How does a small protein grip a site that combines an exposed strand edge, patches of nonpolar surface and a rim of mostly acidic side chains? It has to satisfy backbone hydrogen bonds and cover greasy surface without stranding charges away from water. The target here is ribosomal protein L37E from Actinomycetes, and the binder is a 68-residue miniprotein. Every structure and binding effect below is computed, not measured.

Target sequence: MPGWKIGQDIQDLLAYAKAEGAAGYEVHEVRLCQCASCGGRVFGLHGDPEENTAKRLCRGCGREHFIADSGDYWDDSKAGIMVCECDGDSDEEDFELAVAFSLYEGGDGIRALAVSSRCVACGRLGYWDDWMVRSGDLHLLDLA

Starting binder: QIYLYDYLNSPNYDEYEISDDIDGTATVYLKKRDRYRLVTIEYDPEDGEIESIRFYLDPVDEDGNIVR

Predicted structure:
């Protein structure tokens, strides 16, 4: 498979998210996604990469969470799921996730974000989607 | 709900190429600018209604290299 990378753990995912940028901008903050209900770090990822929204589904407890500003713009009719075709066996749907944020000069707001993933089955690192946030309040750093 | 060709012709994507379409499962490369993403779409062959969409990992260029 041309160009893909393998991460051994969450630290490799965080380093990948930092290195890949956020919609072409420099990354200033990275957040590991963690379920607020159960502390779990394994998720399904839902959305359409061209709708600039993402929703994570906790595999530990089933809680859903709209990443960043996604809940305001979500369209169920276009949503699919992210899959990893590891070695071509079966589709894997479980990921560790991180969100990379780029801030405006001065640090007063968020310019852009990107959602990166690590397949829990094979370790493949991936870059799901990125977008310019519509309202860049810093509270979005807490909504990864 | 959404229908297969309404989705494929949506303004989200510039072009599409169906590489396989058997028994209500279409394998599609969706193009936006210089990027292609592999997608499988399950749909009802009789009316075209989409049942599920599965997005495969990173987009690629025409040569199959991962891009952003």
């Amino acid at each position: 498979m041309p160009g893909w990378k393998i991460g051994q753990d969450i630290q490799d995912l965080l380093a990948y998210a930092k290195a890949e940028g956020a919609a072409g901008y420099e990354v200033h903050e990275v957040r590991l996604c963690q379920c607020a209900s159960c502390g779990g770090r394994v998720f399904g990822l839902h959305g359409d990469p061209e709708e600039n929204t993402a929703k994570r589904l906790c595999r530990g407890c089933g809680r859903e969470h709209f990443i960043a500003d996604s809940g305001d713009y979500w369209d169920d009719s276009k949503a699919g799921i992210m899959v990893c075709e590891c070695d071509g066996d079966s589709d894997e749907e479980d990921f560790e996730l991180a969100v990379a944020f780029s801030l405006y000069e001065g640090g007063d707001g968020i310019r852009a974000l990107a959602v990166s993933s690590r397949c829990v089955a094979c370790g493949r690192l991936g870059y799901w989607d990125d977008w310019m946030v519509r309202s860049g309040d810093l509270h979005l750093l807490d909504l990864a | 709900q959404i229908y297969l060709y309404d989705y494929l012709n949506s303004p989200n994507y510039d072009e599409y190429e169906i590489s396989d379409d058997i028994d209500g499962t279409a394998t599609v490369y969706l193009k936006k600018r210089d990027r292609y993403r592999l997608v499988t779409i399950e749909y009802d062959p009789e009316d075209g209604e989409i049942e599920s969409i599965r997005f495969y990992l990173d987009p690629v260029d025409e040569d199959g290299n991962i891009v952003r």

The binder's fourth strand pairs with the target backbone at I81 and V83. Each variant is built on the current lead, initially this starting design, and compared with it. Swapped residues always belong to the binder, and the partners they touch belong to the target.

The first variant is R54→K/P59→L. R54, on the pairing strand, lies against target I81 and V83 and forms salt bridges with D91 and E93, while loop residue P59 grazes Y127. The pair is predicted to be neutral. K54 keeps V83 and the D91 bridge, and L59 still only grazes Y127, so the E93 bridge seems dispensable.

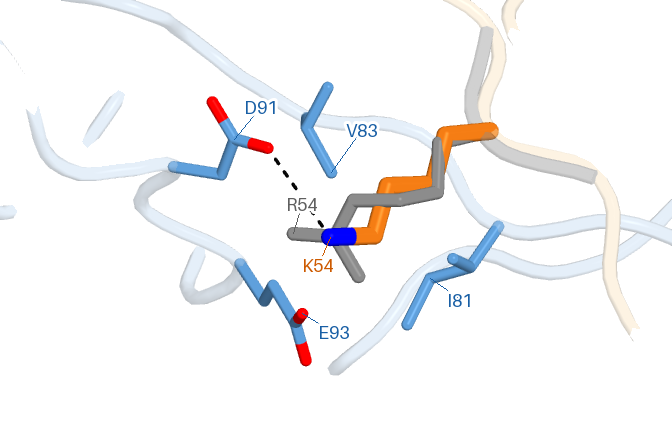
R54→K beside target I81, V83, D91 and E93, with the old side chain gray, the new one orange and target residues blue. Each close-up shows one of several predicted models, with close polar atoms joined by dashes; only those that persist from model to model count as bonds in the text.

In F55→Y/D58→A, the old strand residue F55 sits among target D48, P49, G80 and W128, and D58, in the following loop, pairs with R124. Predicted affinity is about unchanged. Y55 keeps most of the ring's contacts, which probably makes it a fair substitute. A58 gives up the salt bridge, apparently at little cost in this setting.

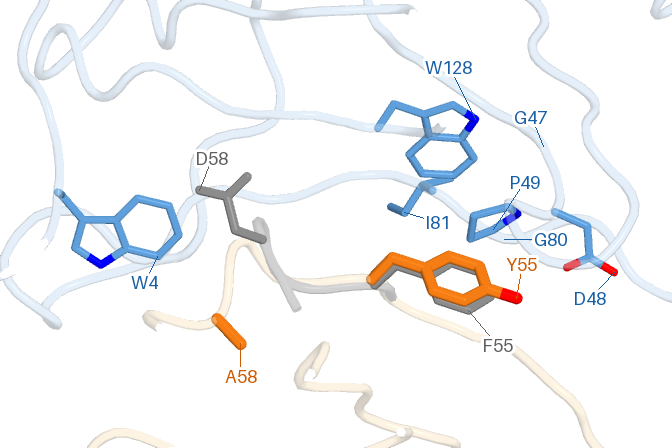
F55→Y/D58→A with target W4, D48, P49, G80 and W128.

F55→S/R68→M replaces that same ring and the terminal arginine, which contacts target Y16, E20 and Y127. This is predicted to weaken binding. S55 retains the strand's backbone hydrogen bonds but none of the side-chain packing, M68 finds no steady partner, and the binder shifts position. Either loss could be responsible.

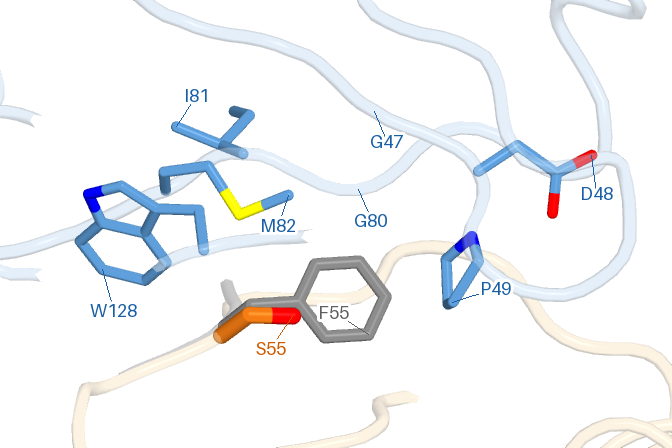
F55→S near target D48, P49, G80 and W128.

D58→N alone removes the charge that pairs with target R124. The swap is predicted to be neutral. N58 instead rests against W4 and G126 and hydrogen bonds to the Y127 backbone, plausibly making up for the salt bridge.

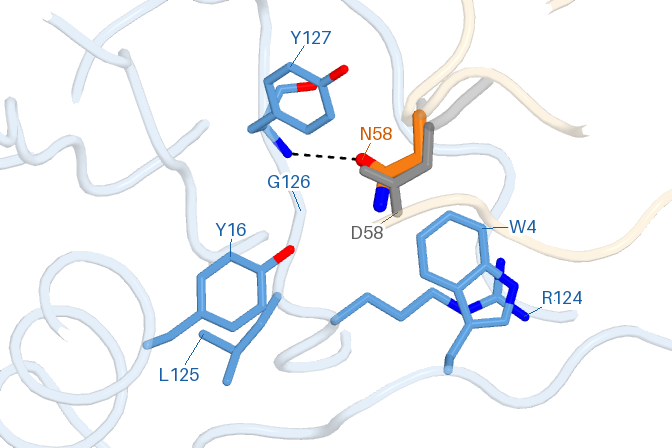
D58→N among target W4, R124, G126 and Y127.

Next comes L57→M/R68→Q. L57, just past the pairing strand, touches target M82, C84 and R124, while R68 hydrogen bonds to Y16 and bridges to E20. Predicted affinity stays about level. M57 adds F95, G126 and a backbone hydrogen bond with V83, whereas Q68 makes only glancing contacts. A gain at one position may be cancelling a loss at the other.

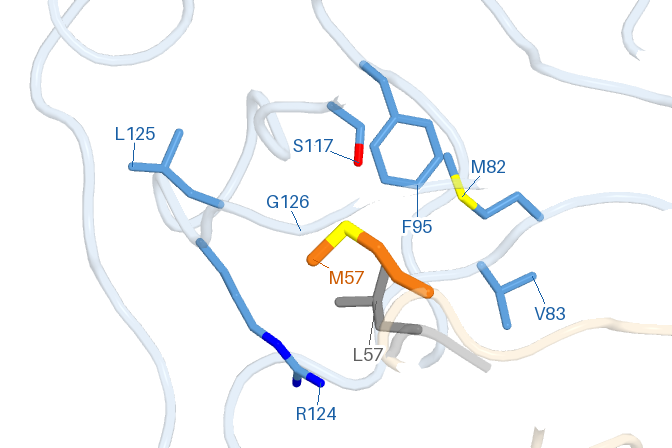
L57→M with target M82, V83, F95, R124 and G126.

R54→Q/F55→V changes two strand neighbors, one bridging to target D91 and E93, the other nestled by P49 and W128. The combination is predicted to be deleterious. Q54 touches only V83, and V55 keeps its backbone pairing but packs only against W128. The binder also moves, suggesting that strand pairing needs side-chain support to hold it in place.

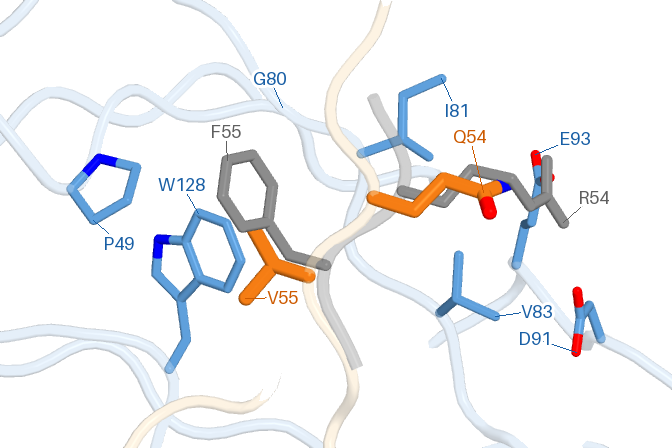
R54→Q/F55→V beside target P49, V83, D91, E93 and W128.

With Y56→R/L57→P, the outgoing tyrosine covers target V83 and E85 and hydrogen bonds to D91, and the leucine meets M82, C84 and R124. Predicted affinity decreases. R56 gains a salt bridge to E85 but sits near the positive R124. P57 keeps M82 and C84 and makes a backbone hydrogen bond with Y127. Charge repulsion, lost packing and proline's rigidity are all possible causes.

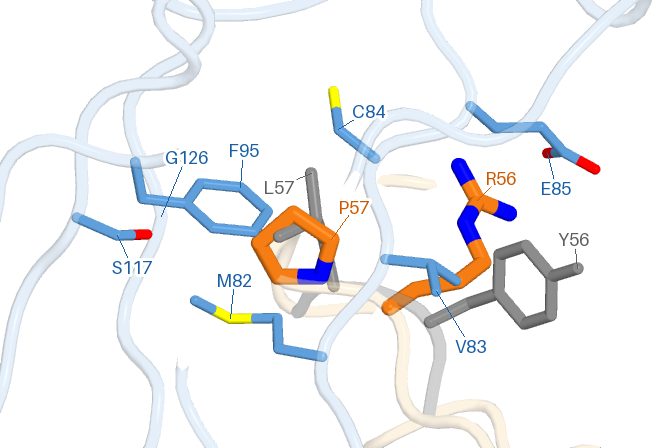
Y56→R/L57→P near target M82, V83, C84 and E85.

L57→M by itself changes the leucine lying against target M82, C84 and R124. It is predicted to strengthen binding, and this variant becomes the current lead. Methionine keeps those partners, reaches F95 and G126, and forms a backbone hydrogen bond with V83, while binder D58 gains one with target Y127. The longer, flexible side chain probably fits this recess better and lets the loop settle. The comparison also implies that R68→Q offset this benefit earlier.

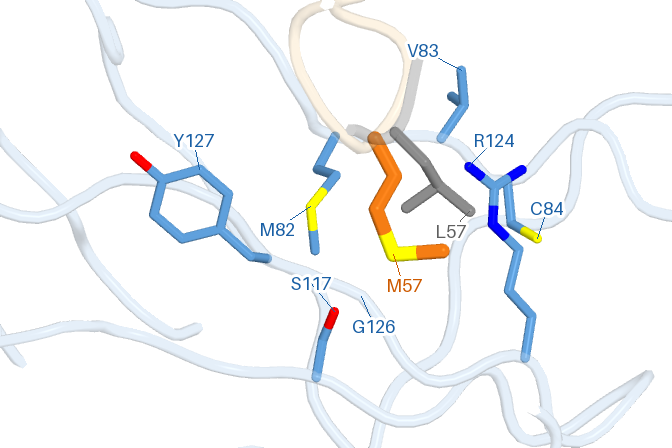
L57→M among target M82, V83, C84, R124, G126 and Y127.

Y13→N/Y56→N replaces two tyrosines, one in a loop against target E50, the other on the strand over V83, E85 and D91. The result is predicted to be neutral. Both asparagines are left with only slight contact, and the contacts do not explain why so much packing can go without a penalty.

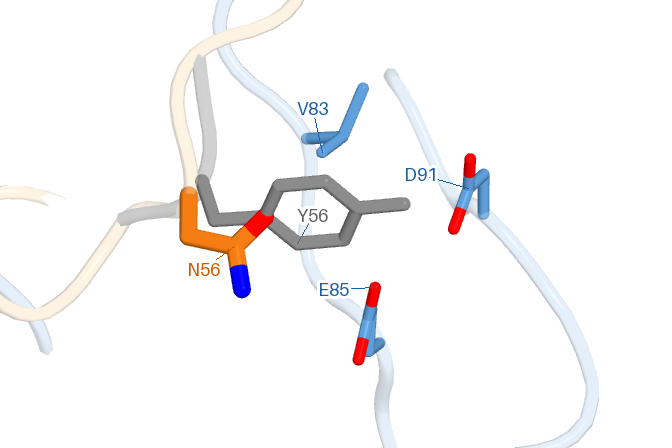
Y56→N beside target V83, E85 and D91.

Y56→F/R68→T removes the hydroxyl that bonds to target D91 and the arginine touching Y16, E20 and Y127. Binding is predicted to weaken. F56 preserves the ring packing, but T68 has no stable contact, and binder D58 loses its hydrogen bonds to target Y127. Since position 56 tolerated asparagine, the arginine is the likelier cause, though it is not isolated here.

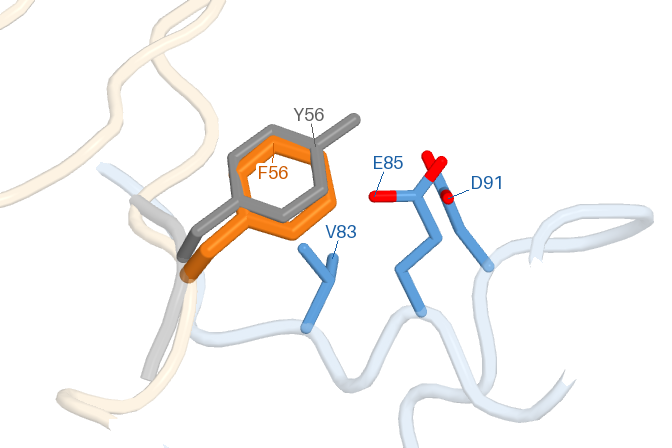
Y56→F with target V83, E85 and D91.

In R37→I/M57→R, the old R37 reaches from the third strand to target P49 and the W128 backbone, while M57 occupies the recess by M82, C84 and F95. Predicted affinity decreases sharply. I37 keeps P49 but loses the hydrogen bond. R57 retains much of the packing and bonds to S117 and the R124 backbone, yet it brings a charge into largely nonpolar surroundings beside a target arginine. Both changes could be costly.

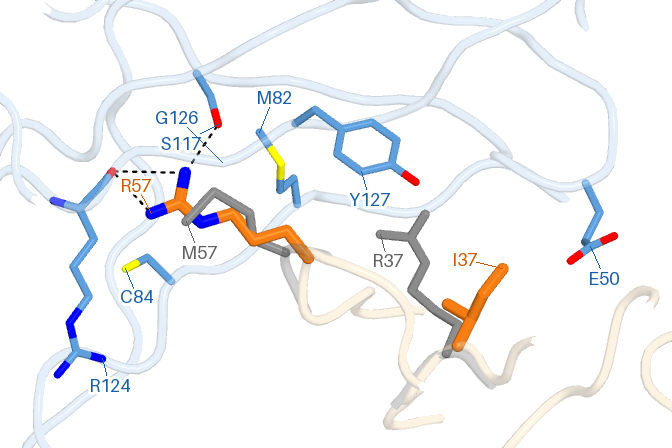
R37→I/M57→R near target E50, M82, C84, S117 and R124.

F55→T/D58→L alters the ring beside target P49 and W128 and the aspartate that now holds both R124 and the Y127 backbone. The variant is predicted to be deleterious. T55 keeps the strand pairing and W128, L58 merely brushes W4, and the binder shifts, with M57 losing its backbone bond to target V83. As before, a small residue at 55 accompanies a displaced binder, which suggests that the ring helps seat it.

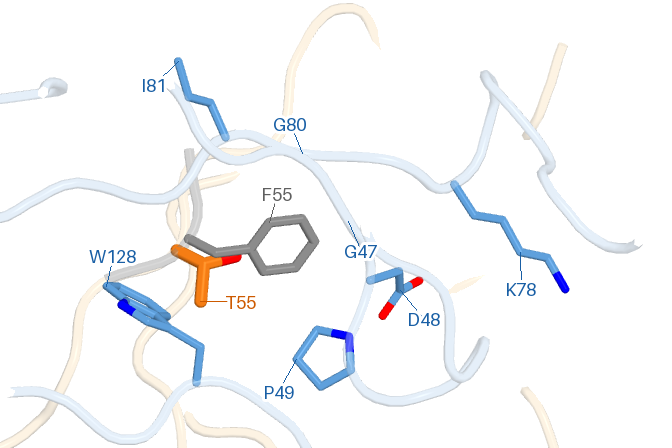
F55→T among target D48, P49, G80 and W128.

S19→V/P59→F combines a first-strand position that has no steady target contact with a loop proline now resting on target Y127. The pair is predicted to be beneficial, and both swaps enter the current lead. V19 still has no partner, and F59 lies against Y127. Contact between the two aromatic rings is a reasonable explanation, but valine's preference for strands could also help the binder's fold.

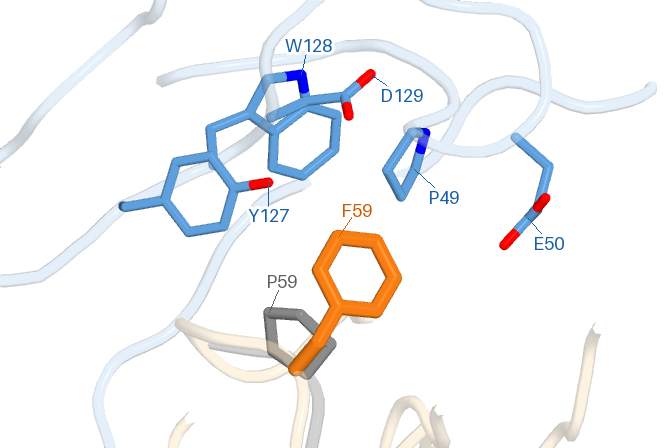
P59→F beside target P49, Y127, W128 and D129.

D58→F puts a ring in place of the aspartate that bridges to target R124 and hydrogen bonds to the Y127 backbone. This is predicted to weaken binding. F58 leans on W4 and loses all those polar links. Alanine was tolerated in the starting background, so position 58 may matter more once the loop pairs with Y127, or phenylalanine may simply be too bulky.

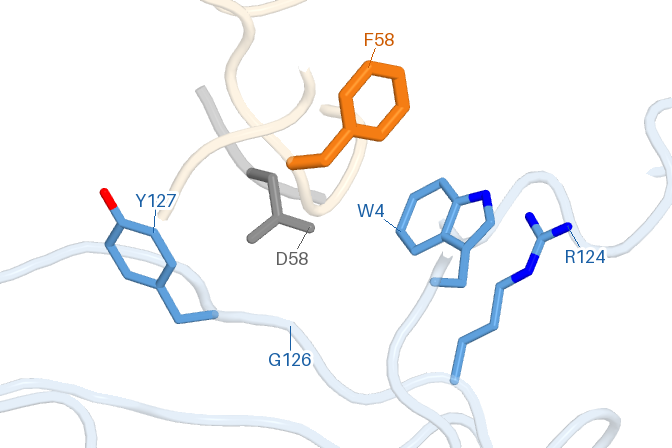
D58→F with target W4, R124, G126 and Y127.

Q1→G/N12→D changes the first residue, which has no steady partner, and a loop asparagine that hydrogen bonds to target E51. Predicted affinity increases, and both swaps are carried into the current lead. D12 forms a salt bridge with K78 despite lying near the negative E51, while G1 remains free. The new charge pair is the more visible explanation, although the two swaps are never separated.

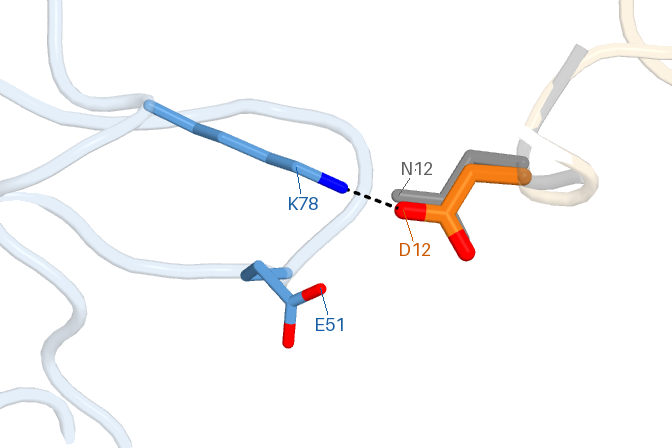
N12→D near target E51 and K78.

F59→I exchanges the ring lying on target Y127 for a branched aliphatic side chain. The swap is predicted to be deleterious. I59 still touches Y127, but binder K32 and R35 lose their salt bridges to target E50 and D129. Hydrophobicity alone seems insufficient here, and the flat ring may help position the binder more broadly.

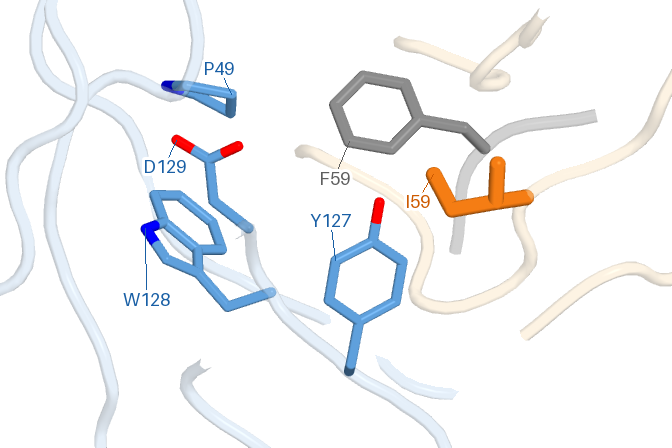
F59→I beside target P49, Y127, W128 and D129.

R37→V/R54→H replaces two arginines, the first touching target W128 and bonding to its backbone, the second bridging to D91 over I81 and V83. Binding is predicted to weaken greatly. V37 has no lasting contact, and H54 keeps the packing without the salt bridge. Losing two polar anchors, along with positive charge facing an acidic surface, is the likely reason.

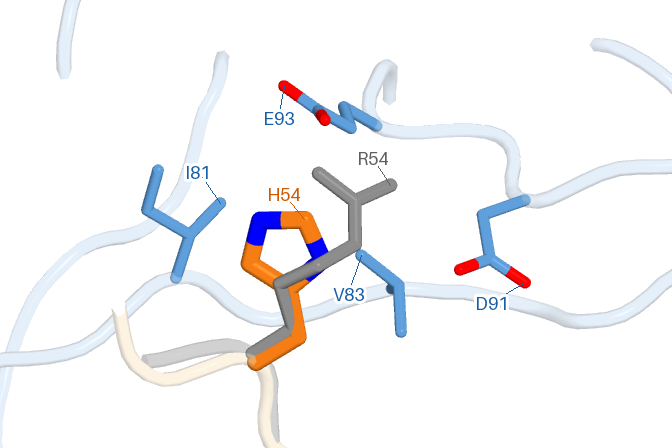
R54→H with target I81, V83, D91 and E93.

In R37→I/D58→A, the outgoing residues bond to the target backbone at W128 and Y127 respectively, and D58 also pairs with R124. The variant is predicted to be strongly deleterious. Both replacements make only marginal contact, and the binder changes position. Releasing two adjacent holds on the same target strand probably unseats this side of the interface.

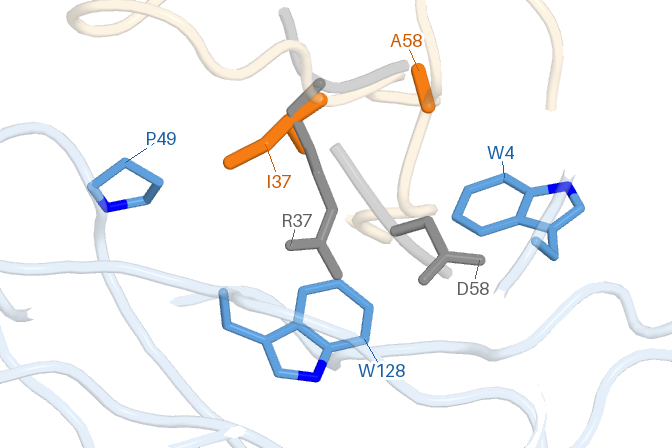
R37→I/D58→A near target W4, P49 and W128, with the old binder laid onto the new pose.

F55→L/Y56→G changes the strand's two aromatics, which cover target D48, P49, G80 and W128 on one side and V83, E85 and D91 on the other. Predicted affinity decreases steeply. L55 keeps most of its partners, but G56 scarcely reaches V83. Because asparagine also lost packing at 56 and was tolerated, glycine's flexibility in a strand, the missing ring at 55, or both may be to blame.

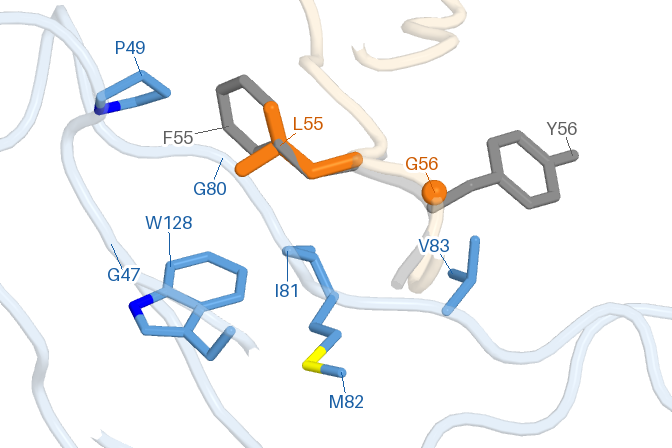
F55→L/Y56→G among target P49, G80, V83 and W128.

The best design overall carries Q1→G/N12→D/S19→V/L57→M/P59→F. It is predicted to bind far better than the start, and its interface is modelled with confidence.

Final binder: GIYLYDYLNSPDYDEYEIVDDIDGTATVYLKKRDRYRLVTIEYDPEDGEIESIRFYMDFVDEDGNIVR

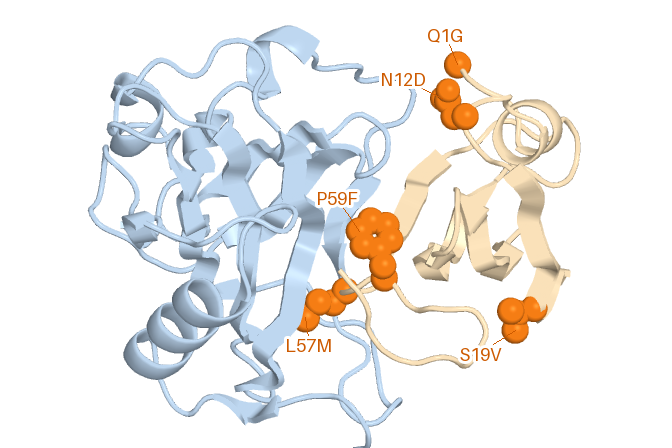
The whole final complex, with the target pale blue, the binder pale orange and side chains that differ from the start as orange spheres.

The predictions favor a binder that pairs a strand with target I81 and V83 and supports it from both sides. Binder position 55 does best with an aromatic ring against target P49, G80 and W128. Methionine at 57 suits the recess by target M82, C84 and F95, and phenylalanine at 59 outperforms isoleucine against target Y127. Position 56 is more forgiving, with tyrosine retained and asparagine tolerated.

Around that core, the favored polar residues on the binder are R37 for the target's W128 backbone, D58 for its R124 and Y127 backbone, arginine or lysine at 54 for its D91, and R68 near its E20 and Y127. Aspartate at 12, facing target K78, may help too. Every variant lacking R37 has much lower predicted affinity, although each carries a second swap. With that same caution, the predictions argue against small residues at 55, glycine at 56, and proline or arginine at 57. They also disfavor a bulky hydrophobic residue in place of D58.